The target is an outer membrane protein from Aliarcobacter butzleri, and the sequence shown may be only one domain of it.

Target sequence: MKKTLLKLTTATFLVATMAQAEMVLSVQGTNVEYMNENANGVGISWGFEKTLENKIYSSITFDFDYADIKNQALTGYSGNLKLGYSPLKDLNIYAIGSALTQSYNTTAYGFGYGGGISYNITNSIGLQAEYKTHTMTANSYEYDTSIATAGLKYSF

The binder is a nanobody, and residues are numbered sequentially along each chain as shown. Its starting sequence: QVQLVESGGGLVQAGGSLRLSCAASGSTFEIDAMGWYRQAPGKQRDFLAVILNTGLTNYADSVKGRFTISRDNAKNTAYLQMNSLKVEDTAVYYCAAYLGRRPGDRYWGQGTQVTVSS

Predicted complex (target, then binder):
């Protein structure tokens, strides 16, 4: 009970801290590697981000990605936790922990990691580039999948 | 109901080759993926390879470069070419077929024994 209460208190504090963060929306071009094929696609991301005065950057995002491989849709939904550092004003460099559900001819689930960089051009508009790789395990077949993204970030 | 029949198993010396076949029957729908697994005595069933109806493939690290999966969609048949066989490849080999995009729509064959002797 005490460990569960501490985890709930910690989660509540994180949510309250992120509630004071900026909302972000990104539109992205993507390149996904799936089953030894590469495909270009598009993606959207939404979530929250915050850079503290000590230059620690954090973010939580939810991504949807779409690509076409062999005339069949490849879709992905991911939840992402991002933690990093702002070494210069408007510049963020971060690591990503991620959970992914991905569908092609069957649905797969997995966990992954990656990294990214973003740069705010204005107070509201920035550039973002990321790379993530996931090991997909709890499904009918096992595989790794990777995605590179680049796009525009809107903060509000 | 989908029925899977494996064939091509048997006894082979280490370093040799063997080709397994898996014929699927009874499906009125295209089979989305076909795969191969193996189970050694006292062990869990291990994933080996999968091939999608689009021709995409994936392999377990333990068999990359030695095993090749292929399929003939017109015959609903998958093949596993096994080269450079080792004694540790000895197991019952199972075919699987996956219909639809939902987990759990998986059908298994009865298995075929592969024995690799030194």
């Amino acid at each position: 009970m005490k460990k569960t209460l501490l985890k709930l208190t910690t989660a509540t504090f994180l949510v309250a801290t992120m509630a004071q963060a900026e909302m972000v929306l990104s539109v992205q071009g993507t390149n996904v590697e799936y089953m030894n094929e590469n495909a270009n696609g598009v993606g959207i991301s939404w979530g929250f981000e915050k850079t503290l005065e000590n230059k620690i950057y954090s973010s939580i995002t939810f991504d949807f990605d779409y690509a076409d491989i062999k005339n069949q849709a490849l879709t992905g939904y991911s939840g992402n936790l991002k933690l990093g550092y702002s070494p210069l004003k408007d510049l963020n460099i971060y690591a990503i922990g991620s959970a992914l559900t991905q569908s092609y001819n069957t649905t797969a689930y997995g966990f992954g990691y990656g990294g990214g960089i973003s740069y705010n051009i204005t107070n509201s508009i920035g550039l973002q580039a990321e790379y993530k790789t996931h090991t997909m395990t709890a499904n009918s077949y096992e595989y790794d999948t990777s995605i590179a993204t680049a796009g525009l970030k809107y903060s509000f | 109901q989908v029925q899977l029949v494996e064939s091509g198993g048997g006894l082979v010396q280490a370093g040799g080759s063997l080709r397994l076949s898996c014929a699927a029957s009874g499906s009125t729908f295209e089979i989305d993926a076909m795969g191969w697994y193996r189970q050694a005595p006292g062990k869990q069933r291990d994933f080996l390879a999968v091939i999608l109806n689009t021709g995409l493939t994936n392999y377990a690290d333990s068999v990359k470069g030695r095993f090749t999966i292929s399929r003939d969609n017109a015959k609903n048949t998958a093949y596993l070419q096994m080269n450079s066989l080792k004694v540790e490849d000895t197991a019952v080999y199972y075919c699987a077929a996956y219909l639809g995009r939902r987990p759990g729509d998986r059908y298994w064959g009865q298995g075929t024994q592969v024995t690799v002797s030194s």

Every structure here is a model, and every change in binding is a computed estimate that no experiment has checked.

The first variant makes three substitutions in the parent, which at this point is the starting design: L52P and T54V in CDR2, and G100Y in CDR3. It ranks far lower, and the parent stays. In the parent, the binder's L52 lies against the target's Y34, M35, Y104, N105 and Y141. T54 packs on K70 and Y104 and hydrogen-bonds to Y104, while G100 only grazes N105 and T106. The model gives no dependable placement for the three new residues, so their contacts can't be described. V54 has no hydroxyl and can't replace the hydrogen bond from T54, which may contribute, but the three changes can't be separated.

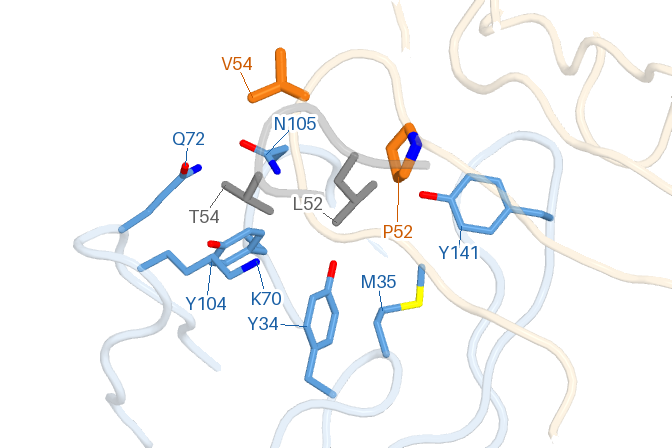
Close-up of L52P and T54V, with the old side chains in gray, the new ones in orange, and target residues including Y34, K70, Y104 and Y141 in blue. Each close-up shows one of several predicted models, with close polar atoms joined by dashes; the discussion ignores those that don't recur across predictions.

The next variant changes one CDR2 residue, L56T. It is expected to be a weaker binder than the parent, which is kept. L56 sits among the target's Y34, M35, E37, K70 and Y104, a mostly nonpolar and aromatic patch with charged residues at hand. Where T56 would settle is unclear from the model. A plausible reason for the drop is polarity: threonine puts a hydroxyl where leucine offers only hydrocarbon.

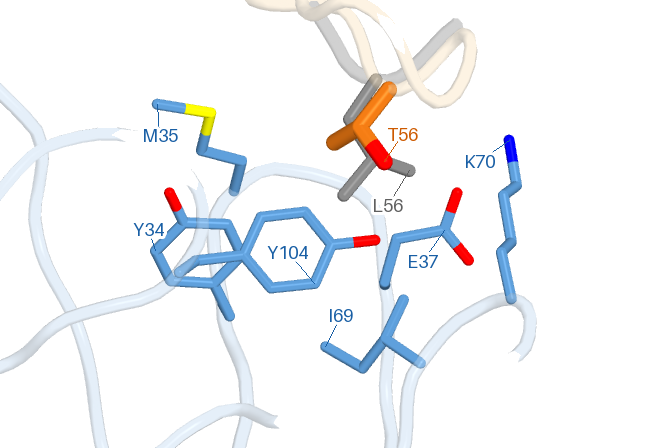
Close-up of L56T beside the target's Y34, M35, E37, I69, K70 and Y104.

L56G tests the same position with no side chain at all. This substitution is predicted to impair binding severely, so L56 remains in the parent. Everything the leucine side chain offers to Y34, M35, E37, K70 and Y104 is removed, and the model finds no trustworthy arrangement for G56. The likely cause is simply the missing nonpolar surface, since glycine has nothing to put in its place.

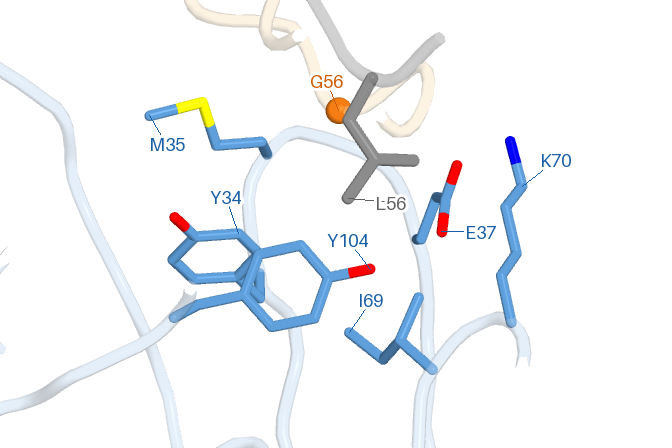
Close-up of L56G beside the target's Y34, M35, E37, I69, K70 and Y104.

The variant with L52W ranks lower than the parent and is set aside. L52, also in CDR2, touches the target's Y34, M35, Y104, N105 and Y141, so it is enclosed by three tyrosines and a methionine. Tryptophan is nonpolar enough for such company but much larger than leucine, and it may be too big for the space. That remains an inference, because the modelled position of W52 is too uncertain to read.

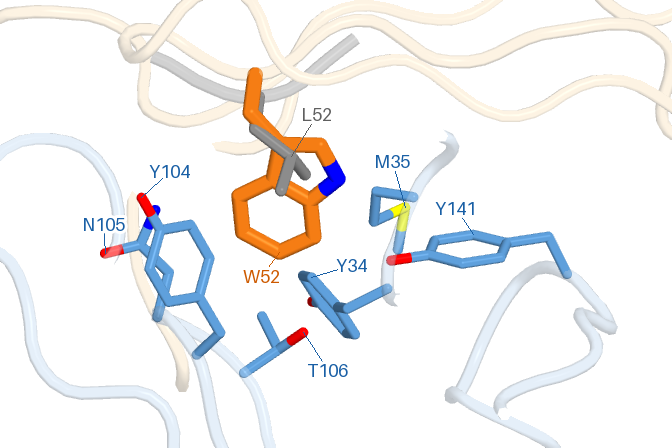
Close-up of L52W with the target's Y34, M35, Y104, N105, T106 and Y141.

In CDR3, the variant with Y98N ranks higher and becomes the new parent. Y98 packs on the target's S140; N98 hydrogen-bonds to that same serine. Small contacts also appear elsewhere: the binder's A33 now packs on Y141, T54 on Q72, and R106 on N139. Asparagine is compact and polar, which probably suits a serine better than a large aromatic ring does.

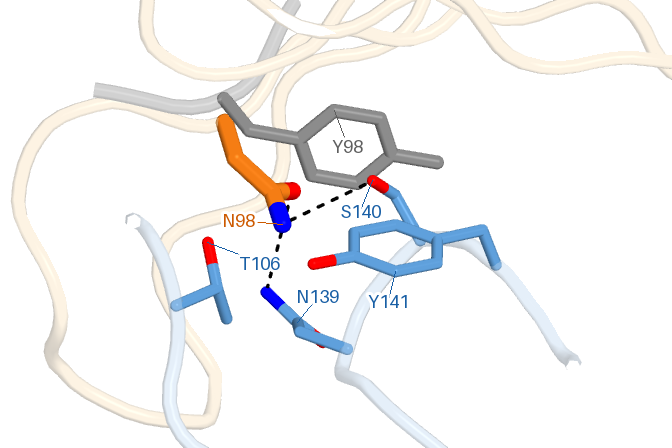
Close-up of Y98N with the target's T106, N139, S140 and Y141.

Three substitutions follow together: V50Y and N53S in CDR2, and R102L in CDR3. The variant is expected to be a far weaker binder, and the parent is unchanged. There, V50 packs on the target's Y141, N53 hydrogen-bonds to N105, and R102 has only a slight contact with N139. None of the replacements can be placed reliably. Tyrosine is much bulkier than valine and may crowd the surface at Y141, though this variant alone can't show which change matters most.

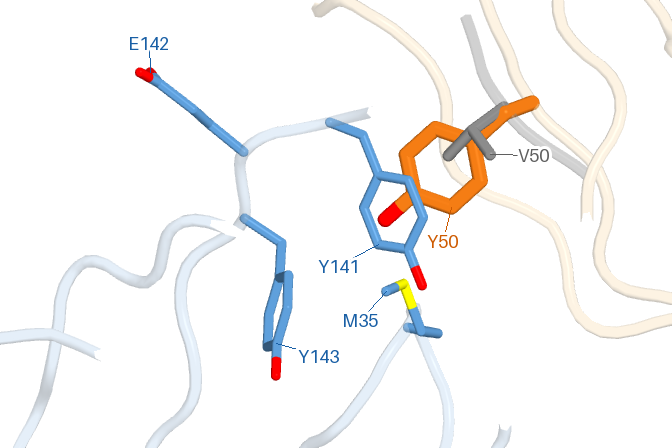
Close-up of V50Y with the target's M35, Y141, E142 and Y143.

T57W, at the end of CDR2, is predicted to improve binding by a wide margin, and W57 is carried forward. The backbone of T57 already hydrogen-bonds to the target's N36. That bond survives the substitution, and the new side chain adds packing on N36. The rest of the interface shifts a little: D32 exchanges a backbone hydrogen bond to N105 for side-chain bonds to N105 and T106, and F47 reaches E142, while L52 loses N105 and T54 loses Q72. The broad surface of tryptophan probably accounts for much of the gain, because it covers N36 without costing the backbone bond.

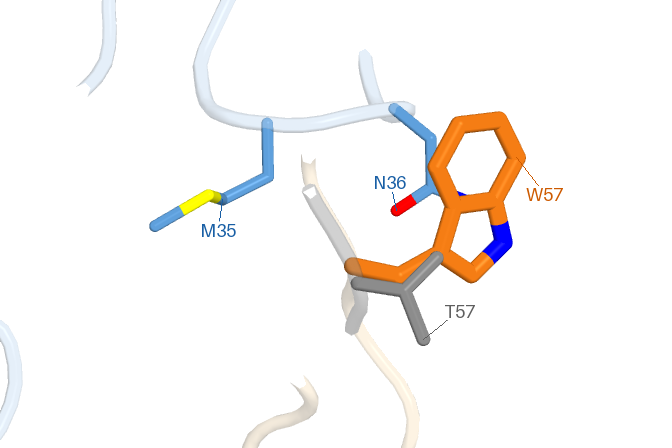
Close-up of T57W with the target's M35 and N36.

Another triple variant combines L52Y in CDR2 with G104K and R106F in CDR3. It ranks far lower than the parent, which is retained. L52 now packs on the target's M35, Y104 and Y141, G104 only brushes N139, and R106 packs on N139 and S140 while hydrogen-bonding to the backbone of N139. The model leaves all three new residues without a reliable position. Phenylalanine can't supply the hydrogen bond that the arginine side chain makes, a likely loss, but L52Y and G104K may be just as much to blame.

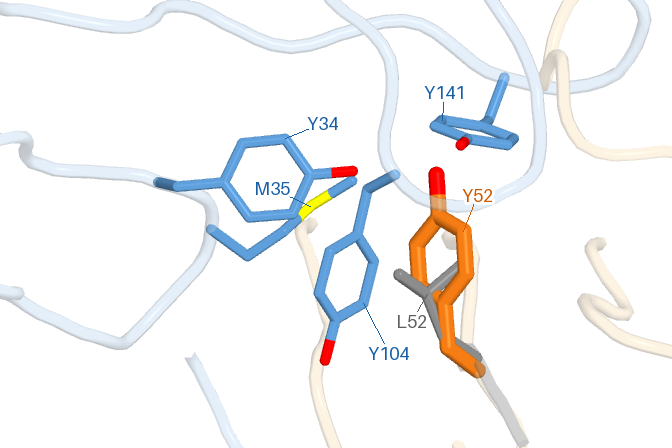
Close-up of L52Y, the variant laid onto the parent's pose, with the target's Y34, M35, Y104 and Y141.

The variant with R101D, in CDR3, is expected to be a stronger binder, and it becomes the parent. R101 has only a marginal contact with the target's N105. D101 packs on T106 and T107 and hydrogen-bonds to both the side chain and the backbone of T107. Elsewhere, N53 gains a hydrogen bond to N105 and N98 gains one to N139, while D32 gives up its bonds to N105 and T106. A short acidic side chain is well suited to hydrogen-bonding with threonine, which probably explains part of the improvement.

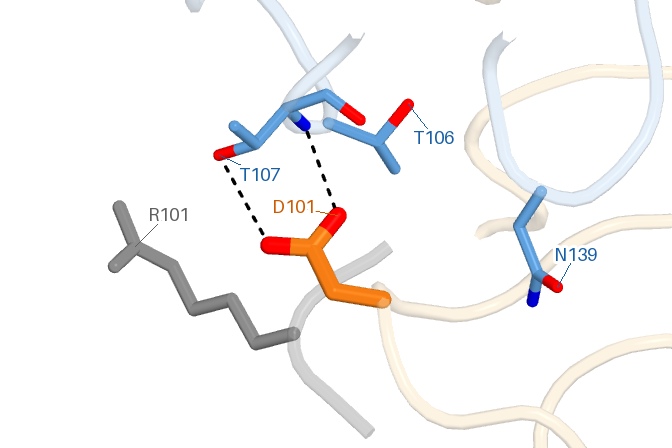
Close-up of R101D, the old binder laid onto the new pose, with the target's T106, T107 and N139.

L56V in CDR2 is then combined with A96V and R102I in CDR3. The combination ranks higher, and all three substitutions enter the parent. V56 keeps the contacts of L56 with the target's Y34, M35, E37, K70 and Y104, losing only I69. V96 packs on S140, where A96 had scarcely any contact, and I102 keeps the backbone hydrogen bond to N139 that R102 made. D32 regains its hydrogen bonds to N105 and T106, while N53 loses its own to N105. The added nonpolar surface of V96 is one possible source of the gain, but nothing here isolates it from the other two.

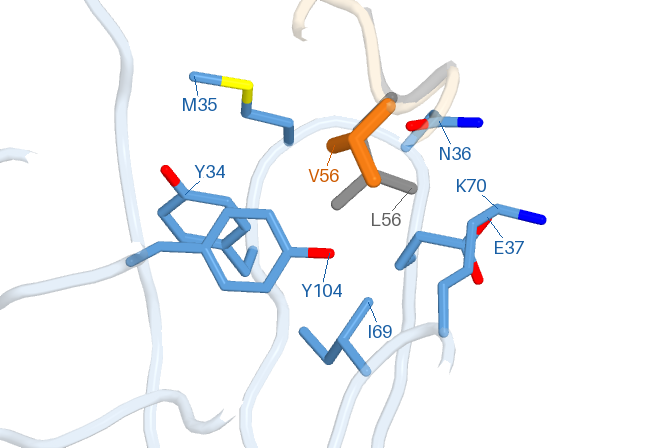
Close-up of L56V with the target's Y34, M35, N36, E37, I69, K70 and Y104.

D32E, in CDR1, lengthens an acidic side chain by one carbon. The variant ranks level with the parent, which stays in place. D32 hydrogen-bonds to and packs on the target's N105 and T106, whereas E32 does little more than graze them, and T54 also loses its packing on K70. These losses would suggest a weaker binder, yet none is predicted, and the contacts don't explain why.

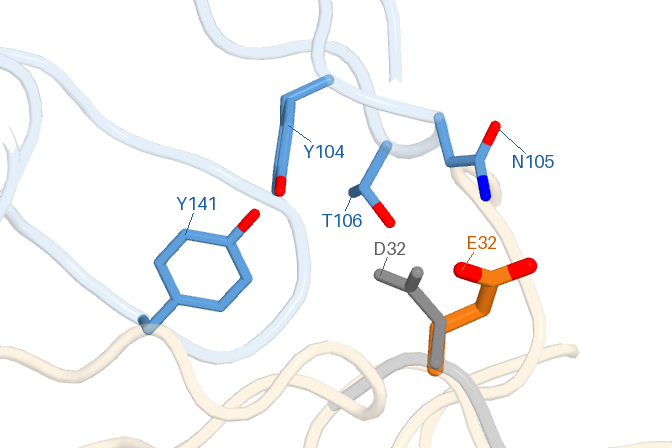
Close-up of D32E with the target's Y104, N105, T106 and Y141.

A variant with A33S in CDR1, N58E in CDR2 and D105N in CDR3 is predicted to impair binding severely, so none of the three is kept. In the parent, A33 packs on the target's Y141, and N58 packs on M35 and Y143 while its side chain hydrogen-bonds to the backbone of E142. D105 merely skims N139. The new residues have no settled position in the model. N58E brings a negative charge close to the target's own E142, and repulsion between them is a reasonable suspicion, though the other two changes can't be cleared.

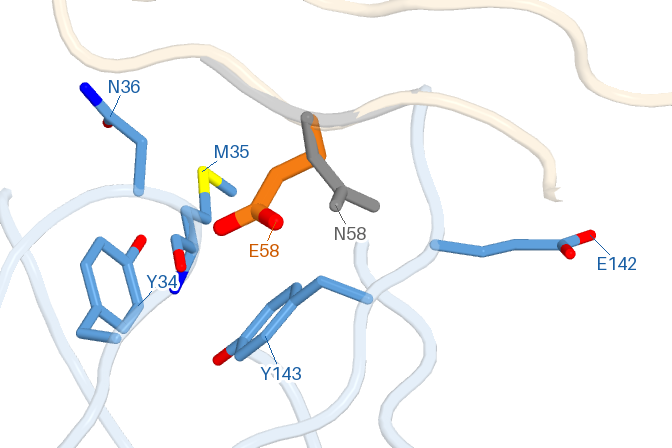
Close-up of N58E, the variant laid onto the parent's pose, with the target's Y34, M35, N36, E142 and Y143.

N98Y puts tyrosine back at position 98, now in a changed CDR3. The variant ranks far lower, and N98 stays. N98 hydrogen-bonds to the target's N139 and packs on N139 and S140. Y98 instead bonds to T106 and packs on T106 and N139, leaving S140. Around it, D32 trades its side-chain bonds to N105 and T106 for a backbone bond to N105, L52 gains N105, and F47 loses E142. The ring is probably too large for the place the compact asparagine fills.

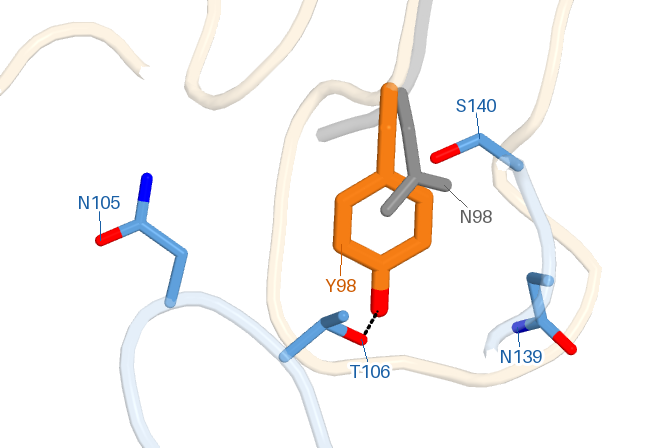
Close-up of N98Y with the target's N105, T106, N139 and S140.

T54L in CDR2 is joined by N98S and R106A in CDR3. This variant is expected to be a much weaker binder, and the parent holds. T54 packs on the target's K70 and Y104 and hydrogen-bonds to Y104; L54 packs on Q72 and has only a backbone bond to K70. S98 bonds to S140 but no longer to N139. A106 still packs on N139 and S140 but lacks the arginine's hydrogen bond to the backbone of N139. Nearby, G100 loses its backbone bond to N139, and D101 loses its packing on T106 and its bond to the backbone of T107. Lost polar contacts are the likely theme, though their shares can't be divided among the three changes.

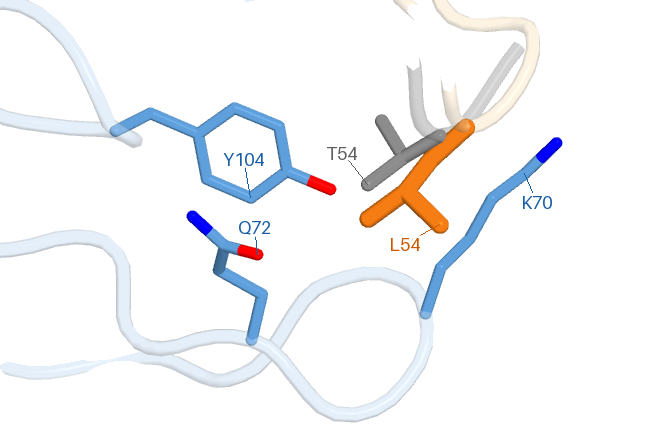
Close-up of T54L with the target's K70, Q72 and Y104.

V50Y is tried by itself in the current parent. The variant ranks far lower, and V50 is retained. V50 packs on the target's M35 and Y141, while Y50 has no position the model can support. As with the earlier combination containing V50Y, the extra bulk of tyrosine is the probable difficulty, and here no other substitution shares the blame.

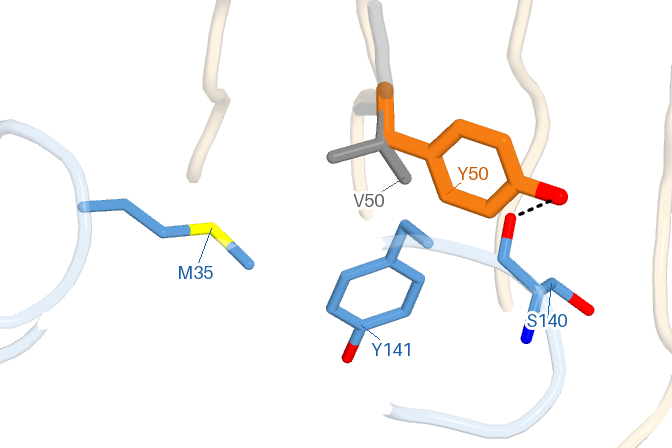
Close-up of V50Y with the target's M35, S140 and Y141.

The overall best is therefore the design that gained L56V, A96V and R102I, which also carries T57W, Y98N and R101D. It ranks far higher than the starting design. Its sequence: QVQLVESGGGLVQAGGSLRLSCAASGSTFEIDAMGWYRQAPGKQRDFLAVILNTGVWNYADSVKGRFTISRDNAKNTAYLQMNSLKVEDTAVYYCVANLGDIPGDRYWGQGTQVTVSS

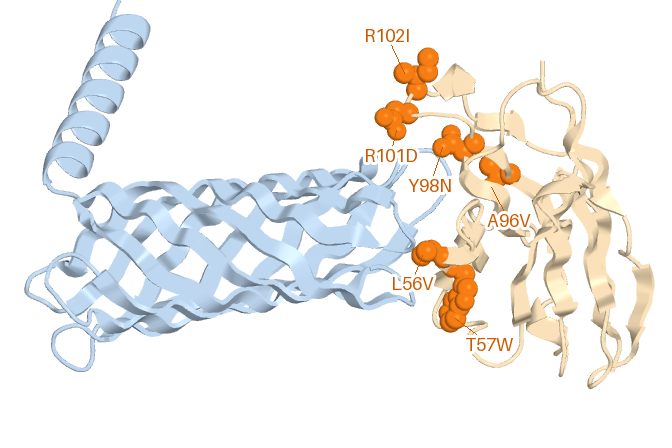
The whole final complex, with the target in pale blue, the binder in pale orange, and the side chains that differ from the start as orange spheres.

What this target wants, as far as the predictions go, is a CDR2 that is nonpolar at its center and a CDR3 that is compact and polar where it meets the target's loops. Positions 50, 52 and 56 face M35 and the tyrosines around it. The predictions favor valine at 50, where tyrosine does badly even alone, and leucine at 52, where tryptophan alone is worse and proline and tyrosine appear only in poorly ranked combinations. Position 56 needs a branched hydrocarbon side chain: threonine and glycine both rank lower, while valine is accepted in a favorable combination. Position 57 rewards a broad aromatic residue over N36, the clearest large gain from a single change.

In CDR3, asparagine at 98 is favored over tyrosine in both settings tested, beside N139 and S140. Aspartate at 101 suits T106 and T107 better than arginine. Keeping T54, N58 and R106 looks prudent, since each makes a side-chain hydrogen bond, but their replacements were tested only in groups. The same doubt covers the benefit of V96 and I102. At 32, aspartate and glutamate are predicted to serve about equally well. The main things to avoid are extra bulk at 50, 52 and 98, and lost nonpolar surface at 56; a new negative charge near E142 is a more tentative warning.